# Substitutions in an antibody against a NifU domain

The target is a bacterial NifU C-terminal domain protein from the NIF system of iron–sulfur cluster assembly. Its site spans helices bearing hydrophobic and acidic side chains, along with a cysteine-containing loop.

Target sequence: MLVKEEVEKGIALIRPYLQADGGDIELDSVDEAGKVYVKLKGACGSCPMAIYTLKMGVEEQLKDMFPEVTEVVAV

Starting antibody Fv: VH: QITLKESGPTLVKPTQTLTLTCTFSGFSLSEIGVYGSWIRQPPGKALEWLASIAPSGLIRNNPSLKSRLTVTKDTSKNQVVLTMTNMDPVDTATYYCARVPRLSRFGPRIMIWGQGTLVTVSS VL: DIQMTQSPSSLSTSVGDRVTITCRASQDIYNTLAWYQQKPGKAPKLLIYAADRLQSGVASRFSGSGSGTDFTFTISSLQPEDVATYFCQQSFDYPFTFGQGTKLEIK

Modelled complex:
């Protein structure tokens, strides 16, 4: 089962990489199905690449850190 | 300063197994946000991505070569190892290792490559 | 797999000339395209990323444009040291794929 506080630590490790490119990310919530809800901020939140950033970067990294993660969804 | 160096045989006979090692310096393979990757280039032809391995050990393989490729890593030696079975003359290529970022809003861009090692498959 | 079709396959032109190379993706890749320069016996060097962004330390005569499926790489004024093979790479989805390359020579 995902624990929001542990996922928040994972998000904190991801943020510097996105901030270096002018974007950012915030954790919104986690659910019992293993979905992680996030808000993409800055340049990430306003560009067509938001889906790419979520899927190819953030989702893969969170799945590496937390095997229980099934999907990362932008809100 | 980050550097990558490929090592292994330069001549392999058909049907043999190729093993190449990439050694990273100035960077730890346990760092999140990057893949260790293998890419090859047959003489005069396009580059072909072979495989990438994440810090966790998760692997992504080129589907066309999936049954022939194994990629492992040894974090203590800061090495990534490519094993490729049943070598054929068409596999003659320069093999590169690369450090590929995965946490970038611009998509992966390959800034850091090894110098490459030519592997010839010939009887 | 996303196919990258690059043209021309070779080009011979003069110092000072404008060079244009194109790359077409078999599906929409948005702007996830990079351009590399490769000299004989050397690893590729990244020039352009995200279709139009110049990599740090790369001369300003190199530029890129395009989005979706059609992309263009330009050298505004060819220099002798630009003799190389140039190729594009998509980074939208696995497997990451490369164009066949354009061999650039000086007359």
């Amino acid at each position: 089962m995902l624990v929001k506080e542990e996922v928040e630590k994972g998000i904190a490790l991801i943020r510097p990489y996105l901030q270096a490119d002018g974007g950012d990310i915030e954790l919104d919530s986690v659910d019992e199905a293993g979905k992680v809800y996030v808000k993409l901020k800055g340049a990430c939140g306003s560009c067509p690449m938001a889906i790419y950033t979520l899927k190819m970067g953030v989702e893969e990294q969170l799945k590496d850190m937390f095997p229980e993660v099934t999907e990362v969804v932008a809100v | 300063q980050i550097t990558l160096k490929e090592s292994g045989p330069t001549l392999v006979k058909p049907t043999q197994t190729l093993t190449l090692t990439c050694t990273f310096s100035g960077f730890s393979l346990s760092e999140i946000g990057v893949y260790g990757s293998w890419i090859r280039q047959p003489p005069g032809k396009a580059l072909e991505w072979l495989a990438s391995i994440a810090p966790s050990g998760l692997i992504r393989n080129n589907p066309s070569l999936k049954s022939r490729l194994t990629v492992t890593k040894d974090t203590s030696k800061n090495q990534v190892v490519l094993t490729m079975t049943n070598m054929d003359p068409v596999d003659t290529a320069t093999y590169y290792c690369a450090r590929v970022p995965r946490l970038s809003r611009f998509g992966p861009r390959i800034m850091i490559w090894g110098q490459g090692t030519l592997v010839t498959v010939s009887s | 797999d996303i196919q990258m079709t690059q043209s021309p396959s070779s080009l011979s032109t003069s110092v000072g000339d404008r060079v244009t190379i194109t790359c077409r993706a078999s599906q929409d890749i948005y702007n996830t395209l990079a351009w590399y320069q490769q000299k004989p016996g050397k690893a590729p060097k990244l020039l352009i990323y995200a279709a139009d962004r110049l990599q740090s330390g790369v001369a300003s005569r190199f530029s890129g444009s395009g989005s979706g499926t059609d992309f263009t790489f330009t050298i505004s004024s060819l220099q002798p040291e630009d003799v190389a093979t140039y190729f594009c790479q998509q980074s939208f989805d696995y497997p990451f794929t490369f164009g066949q390359g354009t061999k650039l020579e000086i007359k």

The structures and binding effects described here are predicted, not measured. Numbering is sequential within each chain. Antibody positions are marked heavy or light, and all others belong to the target.

## Heavy Arg105→Pro

Heavy Arg105, in CDR-H3, hydrogen-bonds to target Asp21 and lies against Asp21, Ala43 and Cys44. The proline variant looks like a better binder than the starting antibody in prediction, and becomes the working design. Proline gives up the hydrogen bonds but keeps the packing and adds Leu18. Hydrophobic contact and a stiffer loop may outweigh the loss.

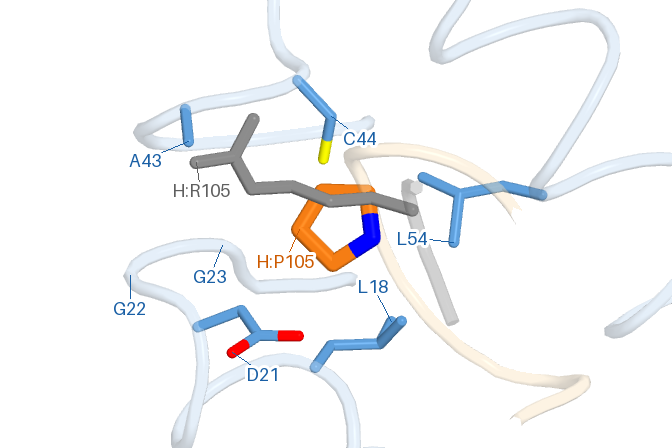
Heavy Arg105→Pro, with the old side chain gray, the new one orange, and target residues including Leu18, Asp21 and Ala43 blue. Throughout, dashed lines are the polar contacts of just the one model drawn; some don't hold up in repeat predictions, and the text doesn't count them.

## Heavy Ile32→Val

Heavy Ile32, in CDR-H1, rests on target Leu13, Tyr17 and Gln61. With valine, the modelled interaction loses strength against the working design. Valine keeps those partners and adds Met65 and a backbone hydrogen bond to Tyr17, while heavy Glu31 loses its packing on Tyr17. These mixed changes do not clearly explain the decline.

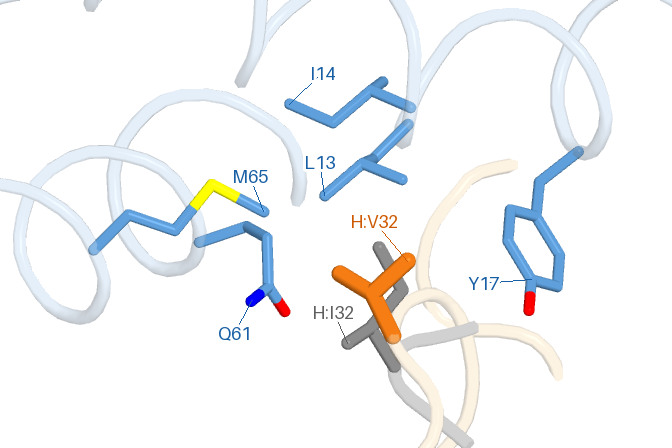
Heavy Ile32→Val beside target Leu13, Tyr17, Gln61 and Met65.

## Heavy Leu58→Phe + heavy Arg60→Tyr + light Phe92→Tyr

In CDR-H2, heavy Leu58 touches target Glu60 and heavy Arg60 forms a salt bridge with it. Light Phe92, in CDR-L3, contacts Tyr52. Together the substitutions produce tighter predicted binding, and all are carried forward.

Heavy Phe58 stays on Glu60, while heavy Tyr60 trades the salt bridge for contact with Met56. Light Tyr92 lies against Ala50 and Ile51 and makes backbone-to-backbone hydrogen bonds with Ile51 and Tyr52. That pairing plausibly helps, but no single substitution can be credited.

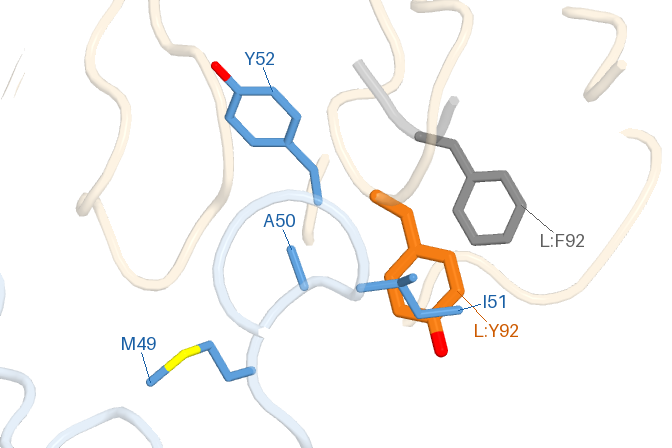
Light Phe92→Tyr beside target Met49, Ala50, Ile51 and Tyr52.

## Heavy Ile32→Trp

Tryptophan replaces the isoleucine touching target Leu13, Tyr17 and Gln61. This variant looks like a far worse binder than the working design in the model. The indole keeps Tyr17 and Gln61 but exchanges Leu13 for Ile14, and may be too bulky to sit well between the helices.

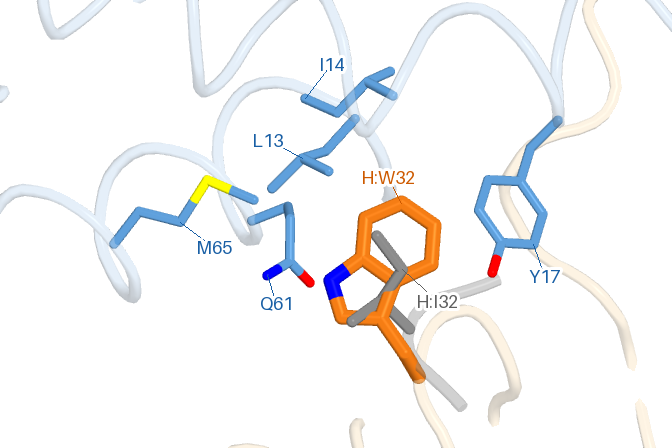
Heavy Ile32→Trp beside target Leu13, Ile14, Tyr17 and Gln61.

## Heavy Ile32→Tyr + heavy Leu103→Tyr + light Tyr92→Gln

Heavy Ile32 meets target Leu13, Tyr17 and Gln61; heavy Leu103, in CDR-H3, sits among Ile14, Tyr17, Gly57 and Val58; light Tyr92 covers Ala50 and Ile51. The variant's computed interaction is weaker than the working design's.

Heavy Tyr32 retains only Gln61, and light Gln92 keeps the backbone bonds without the packing. Heavy Tyr103 adds Leu18 and a hydrogen bond to the Gly57 backbone. Lost packing may matter, though the effects cannot be separated.

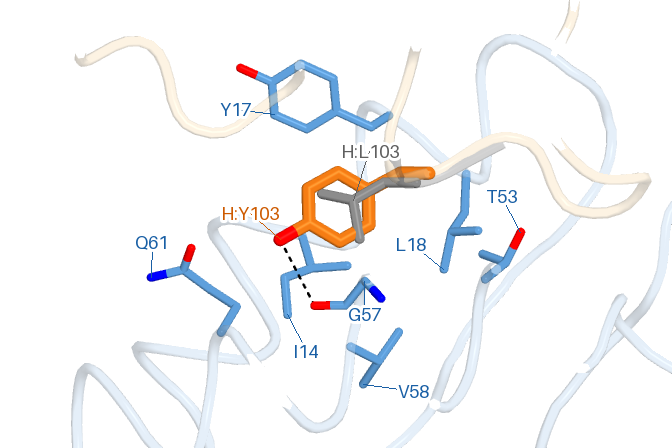
Heavy Leu103→Tyr among target Ile14, Tyr17, Leu18, Gly57 and Val58.

## Heavy Tyr35→Glu

Heavy Tyr35, in CDR-H1, leans on target Tyr52 and hydrogen-bonds to the Met56 backbone. Glutamate produces roughly equivalent predicted binding and is not adopted. It hydrogen-bonds to Tyr52, while heavy Arg102 takes over the bond to Met56, so gains and losses probably cancel.

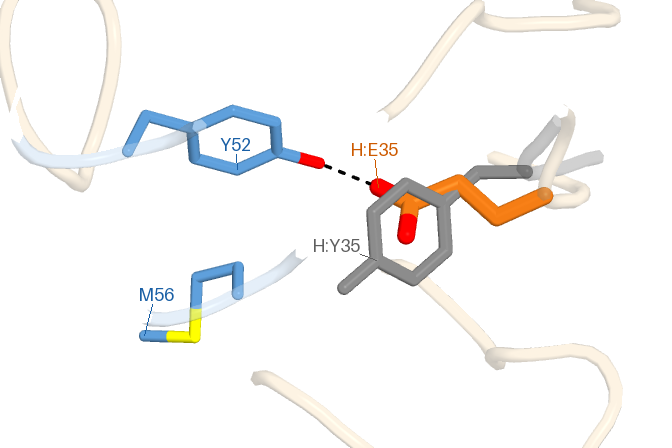
Heavy Tyr35→Glu beside target Tyr52 and Met56.

## Heavy Ile32→Val, revisited

Heavy Ile32 still contacts target Leu13, Tyr17 and Gln61 in the current working design. The valine variant again looks like a worse binder in prediction. Its partners are unchanged, though heavy Phe106 loses contact with Asp21. Being a carbon shorter, valine may fill the space less fully.

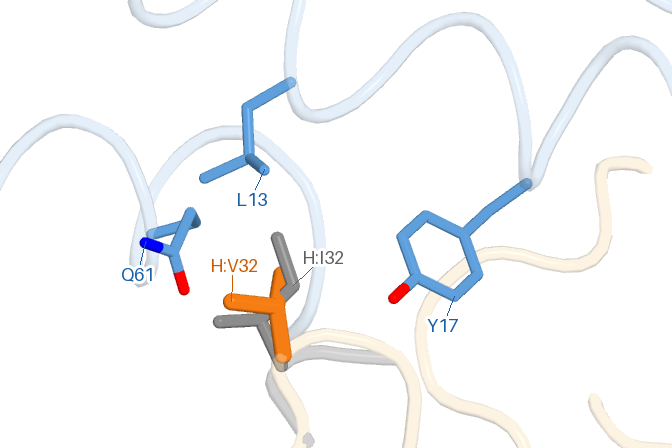
Heavy Ile32→Val beside target Leu13, Tyr17 and Gln61.

## Heavy Tyr35→Glu + light Tyr94→Phe

Heavy Tyr35 engages target Tyr52 and the Met56 backbone, and light Tyr94, in CDR-L3, rests on Met56. The modelled interaction gains strength, and both substitutions enter the working design.

Light Phe94 now contacts Tyr52, heavy Glu35 both touches and hydrogen-bonds to that tyrosine, and heavy Arg102 bonds to the Met56 backbone. Since glutamate alone changes little, the gain points to light Phe94, by itself or in partnership. Removing its hydroxyl may let the ring settle against Tyr52.

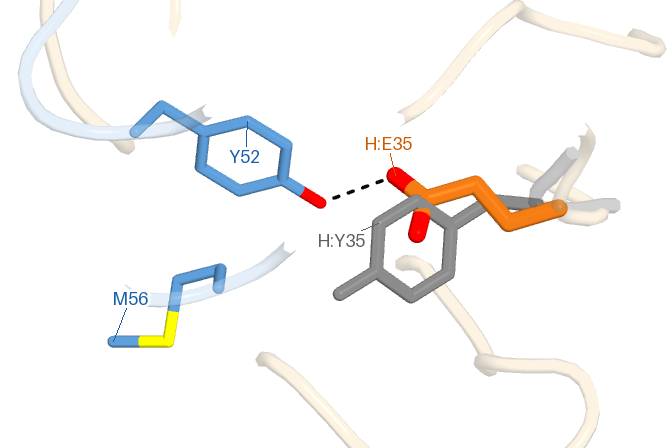
Heavy Tyr35→Glu in the paired variant, beside target Tyr52 and Met56.

## Heavy Arg102→Thr + light Tyr92→Val

Heavy Arg102, in CDR-H3, forms a salt bridge with target Glu60 and hydrogen bonds with Gln61 and the Met56 backbone. Light Tyr92 runs along Ala50 to Tyr52. The pair produces much looser computed binding than the working design. Both shorter residues only graze the target, so the loss of polar bonds and packing at separate sites is the likely cause.

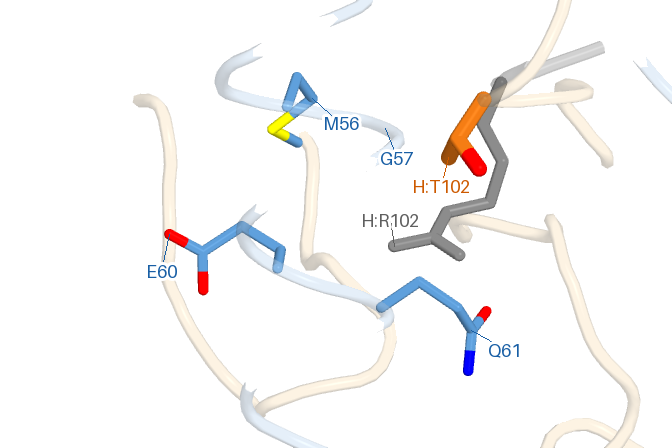
Heavy Arg102→Thr beside target Met56, Gly57, Glu60 and Gln61.

## Heavy Pro101→Ala

Heavy Pro101, in CDR-H3, has no lasting contact with the target. The alanine variant looks like a far worse binder in prediction. Alanine makes no lasting contact either, but the antibody shifts: despite some new contacts, heavy Glu35 loses its hydrogen bond to Tyr52, and heavy Tyr60 and heavy Arg102 lose theirs to Met56. Proline probably holds the loop in shape.

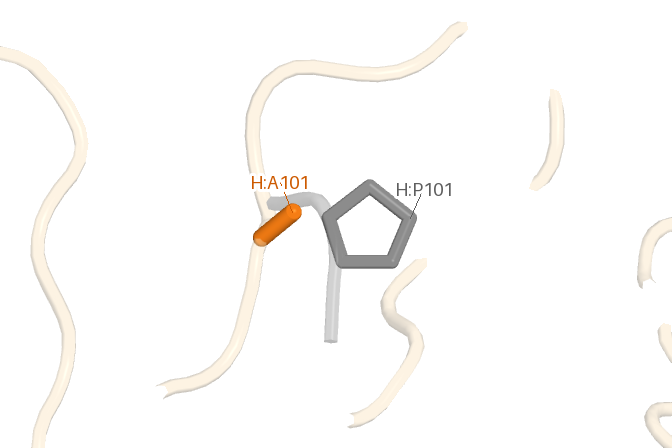
Heavy Pro101→Ala, with no target residue near enough to draw.

## Heavy Pro105→Leu + light Tyr92→Ala

Heavy Pro105 touches target Leu18, Asp21 and Ala43 and shares a backbone hydrogen bond with Ala50, while light Tyr92 holds Ala50 to Tyr52. The predicted interaction loses a great deal of strength. Leucine keeps Leu18 but otherwise moves to Gly23 and Leu40. Alanine disengages, and light Asp93 and light Phe94 lose packing too, suggesting that both loops are disturbed.

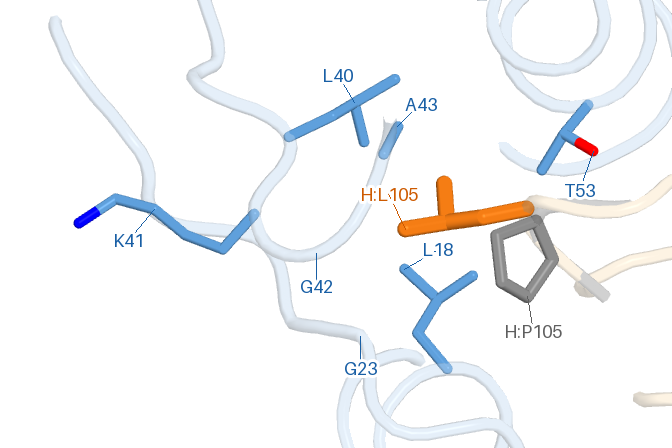
Heavy Pro105→Leu among target Leu18, Gly23, Leu40 and Ala43.

## Heavy Tyr60→Arg

Heavy Tyr60 lies against target Met56 and hydrogen-bonds to its backbone. Restoring arginine produces about equivalent modelled binding, so tyrosine stays. Arginine keeps the packing without the hydrogen bond or its original salt bridge. Heavy Phe58 gains contact with Met56, which may compensate.

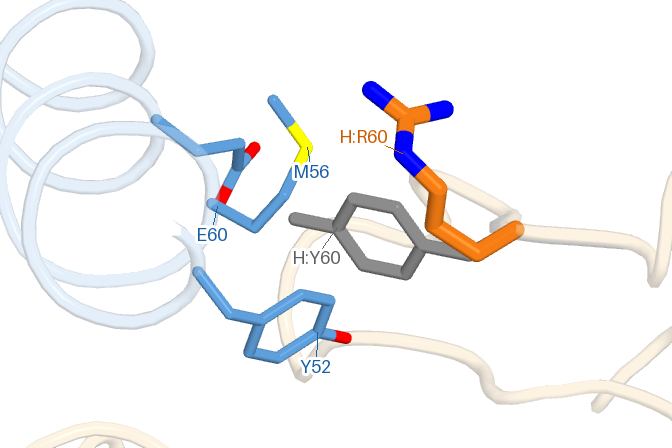
Heavy Tyr60→Arg beside target Tyr52, Met56 and Glu60.

## Heavy Glu35→Val + heavy Pro105→Lys + heavy Arg109→Lys

Heavy Glu35 bonds to target Tyr52, heavy Pro105 sits by Leu18, Asp21 and Ala43, and heavy Arg109, in CDR-H3, forms a salt bridge with Asp21. The variant looks like a far worse binder in the calculation. It cannot be placed reliably on the target, so no particular contact can be blamed.

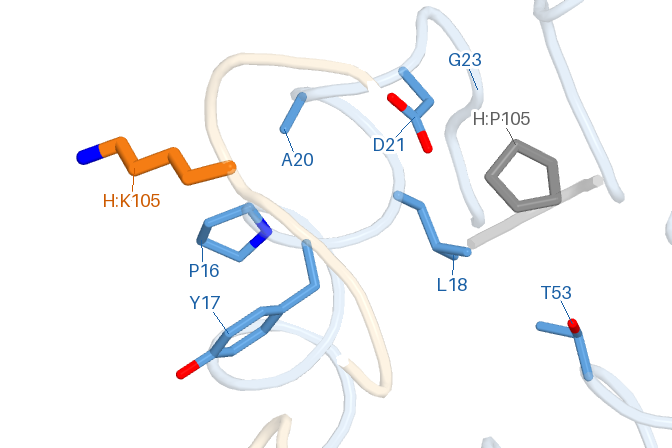
Heavy Pro105→Lys, overlaid on the working design's pose, near target Tyr17, Leu18 and Asp21.

## Light Thr32→Ser

Light Thr32, in CDR-L1, rests against target Ala50. With serine, the predicted interaction gains strength, and this variant becomes the working design. Serine only brushes Ala50, and heavy Tyr60 loses its hydrogen bond to Met56. The contacts do not explain the gain, although removing a methyl group might ease crowding.

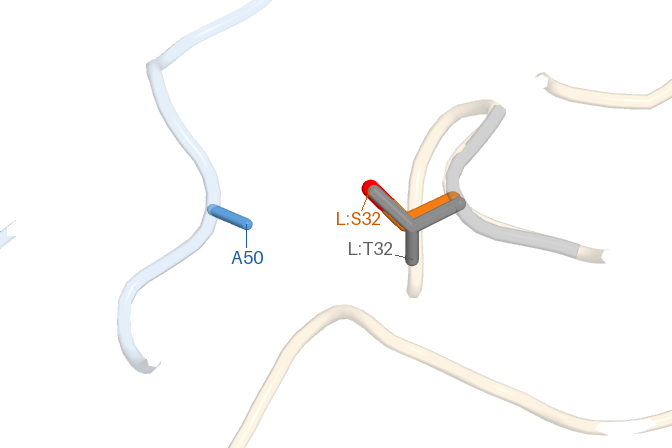
Light Thr32→Ser beside target Ala50.

## Heavy Leu103→Tyr

Heavy Leu103 occupies the patch formed by target Ile14, Tyr17, Gly57 and Val58. Tyrosine alone produces much looser predicted binding than the working design. Yet it keeps those contacts, reaches Leu18, and hydrogen-bonds to Gln61 and the Gly57 backbone. Fitting a larger, more polar group into this hydrophobic space may cost more than the added contacts return.

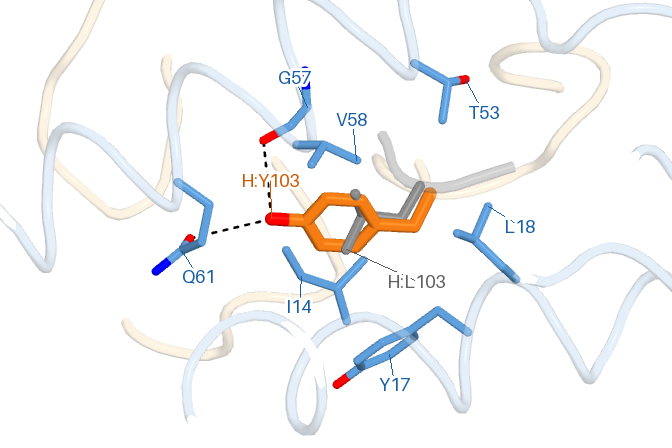
Heavy Leu103→Tyr among target Ile14, Tyr17, Leu18, Gly57 and Gln61.

## Light Tyr92→Val

Light Tyr92 covers target Ala50 and Ile51 and pairs with the backbone of Ile51 and Tyr52. With valine alone, the computed interaction loses strength. The backbone bonds disappear, valine makes only glancing contact, and light Phe94 leaves Tyr52. The tyrosine ring probably helps seat CDR-L3 here.

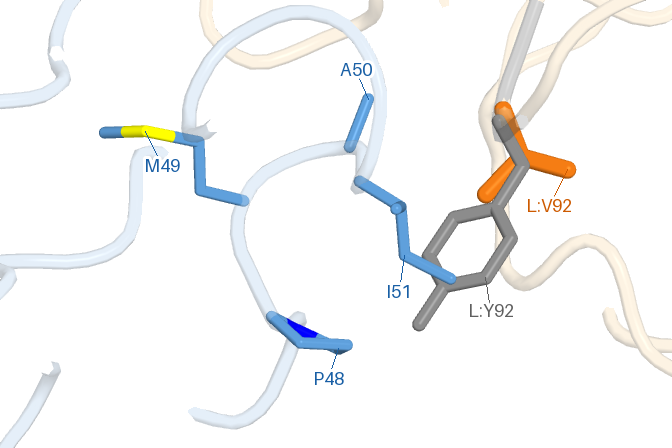
Light Tyr92→Val beside target Pro48, Met49, Ala50 and Ile51.

## Heavy Ser52→Leu + light Tyr92→Val

Heavy Ser52, in CDR-H2, just grazes target Tyr52, while light Tyr92 engages Ala50 to Tyr52. The modelled interaction of this variant is far weaker than the working design's. Neither new residue holds a contact, and heavy Ser56 and heavy Arg102 lose their bonds to Glu60. The drop exceeds that for valine alone, suggesting that leucine adds harm, perhaps by crowding Tyr52.

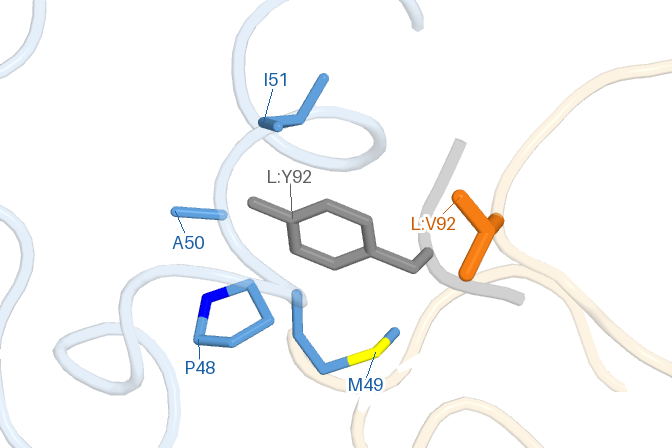
Light Tyr92→Val in the paired variant, beside target Pro48, Met49, Ala50 and Ile51.

## Heavy Ala54→Arg

Heavy Ala54, in CDR-H2, scarcely reaches target Glu60. Arginine produces much looser predicted binding than the working design. It forms a salt bridge with Glu60 and bonds to the Met56 backbone, but heavy Ser56 loses its hold on Glu60 and Asp64. The long side chain may displace a better arrangement.

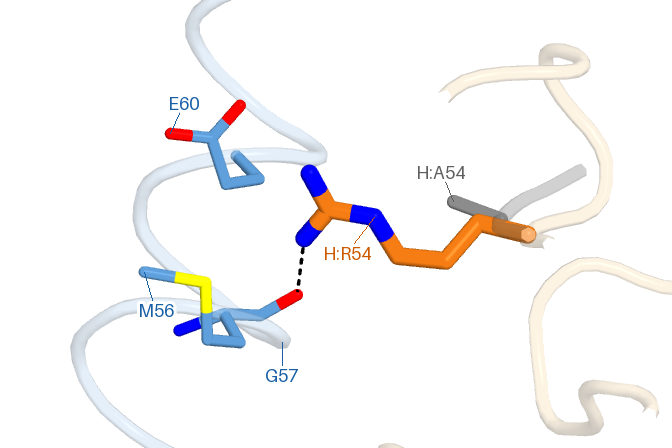
Heavy Ala54→Arg beside target Met56, Gly57 and Glu60.

## The final design

The best design overall is the light Thr32→Ser variant, which also carries heavy Tyr35→Glu + heavy Leu58→Phe + heavy Arg60→Tyr + heavy Arg105→Pro + light Phe92→Tyr + light Tyr94→Phe. It is predicted to bind far better than the starting antibody, and its interface is modelled with confidence.

Final sequence: VH: QITLKESGPTLVKPTQTLTLTCTFSGFSLSEIGVEGSWIRQPPGKALEWLASIAPSGFIYNNPSLKSRLTVTKDTSKNQVVLTMTNMDPVDTATYYCARVPRLSPFGPRIMIWGQGTLVTVSS VL: DIQMTQSPSSLSTSVGDRVTITCRASQDIYNSLAWYQQKPGKAPKLLIYAADRLQSGVASRFSGSGSGTDFTFTISSLQPEDVATYFCQQSYDFPFTFGQGTKLEIK

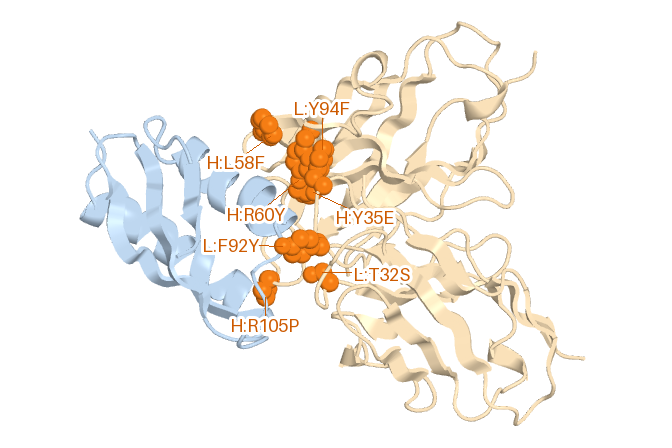
The final complex, with the target pale blue, the antibody pale orange, and side chains that differ from the start as orange spheres.

## What this target wants from a binder

On the helices, the predictions favor closely fitted aliphatic side chains: heavy Ile32 against Leu13 and Tyr17, and heavy Leu103 against Ile14 and Val58. They favor prolines at heavy 101 and 105, probably in part for loop shape. The preferred model meets the acidic Glu60 and Asp21 with heavy Arg102 and heavy Arg109, though neither is tested alone.

Around target Ala50 to Tyr52, the predictions favor light Tyr92 with its backbone pairing, light Phe94 alongside heavy Glu35, and a small serine at light 32. Heavy 60 accepts tyrosine or arginine.

They disfavor valine or aromatic rings at heavy 32, tyrosine at heavy 103, small side chains at light 92, and bulk at heavy 54 and probably heavy 52. An extra hydrogen bond or salt bridge does not ensure tighter predicted binding, and a residue that stays clear of the target can still be worth keeping.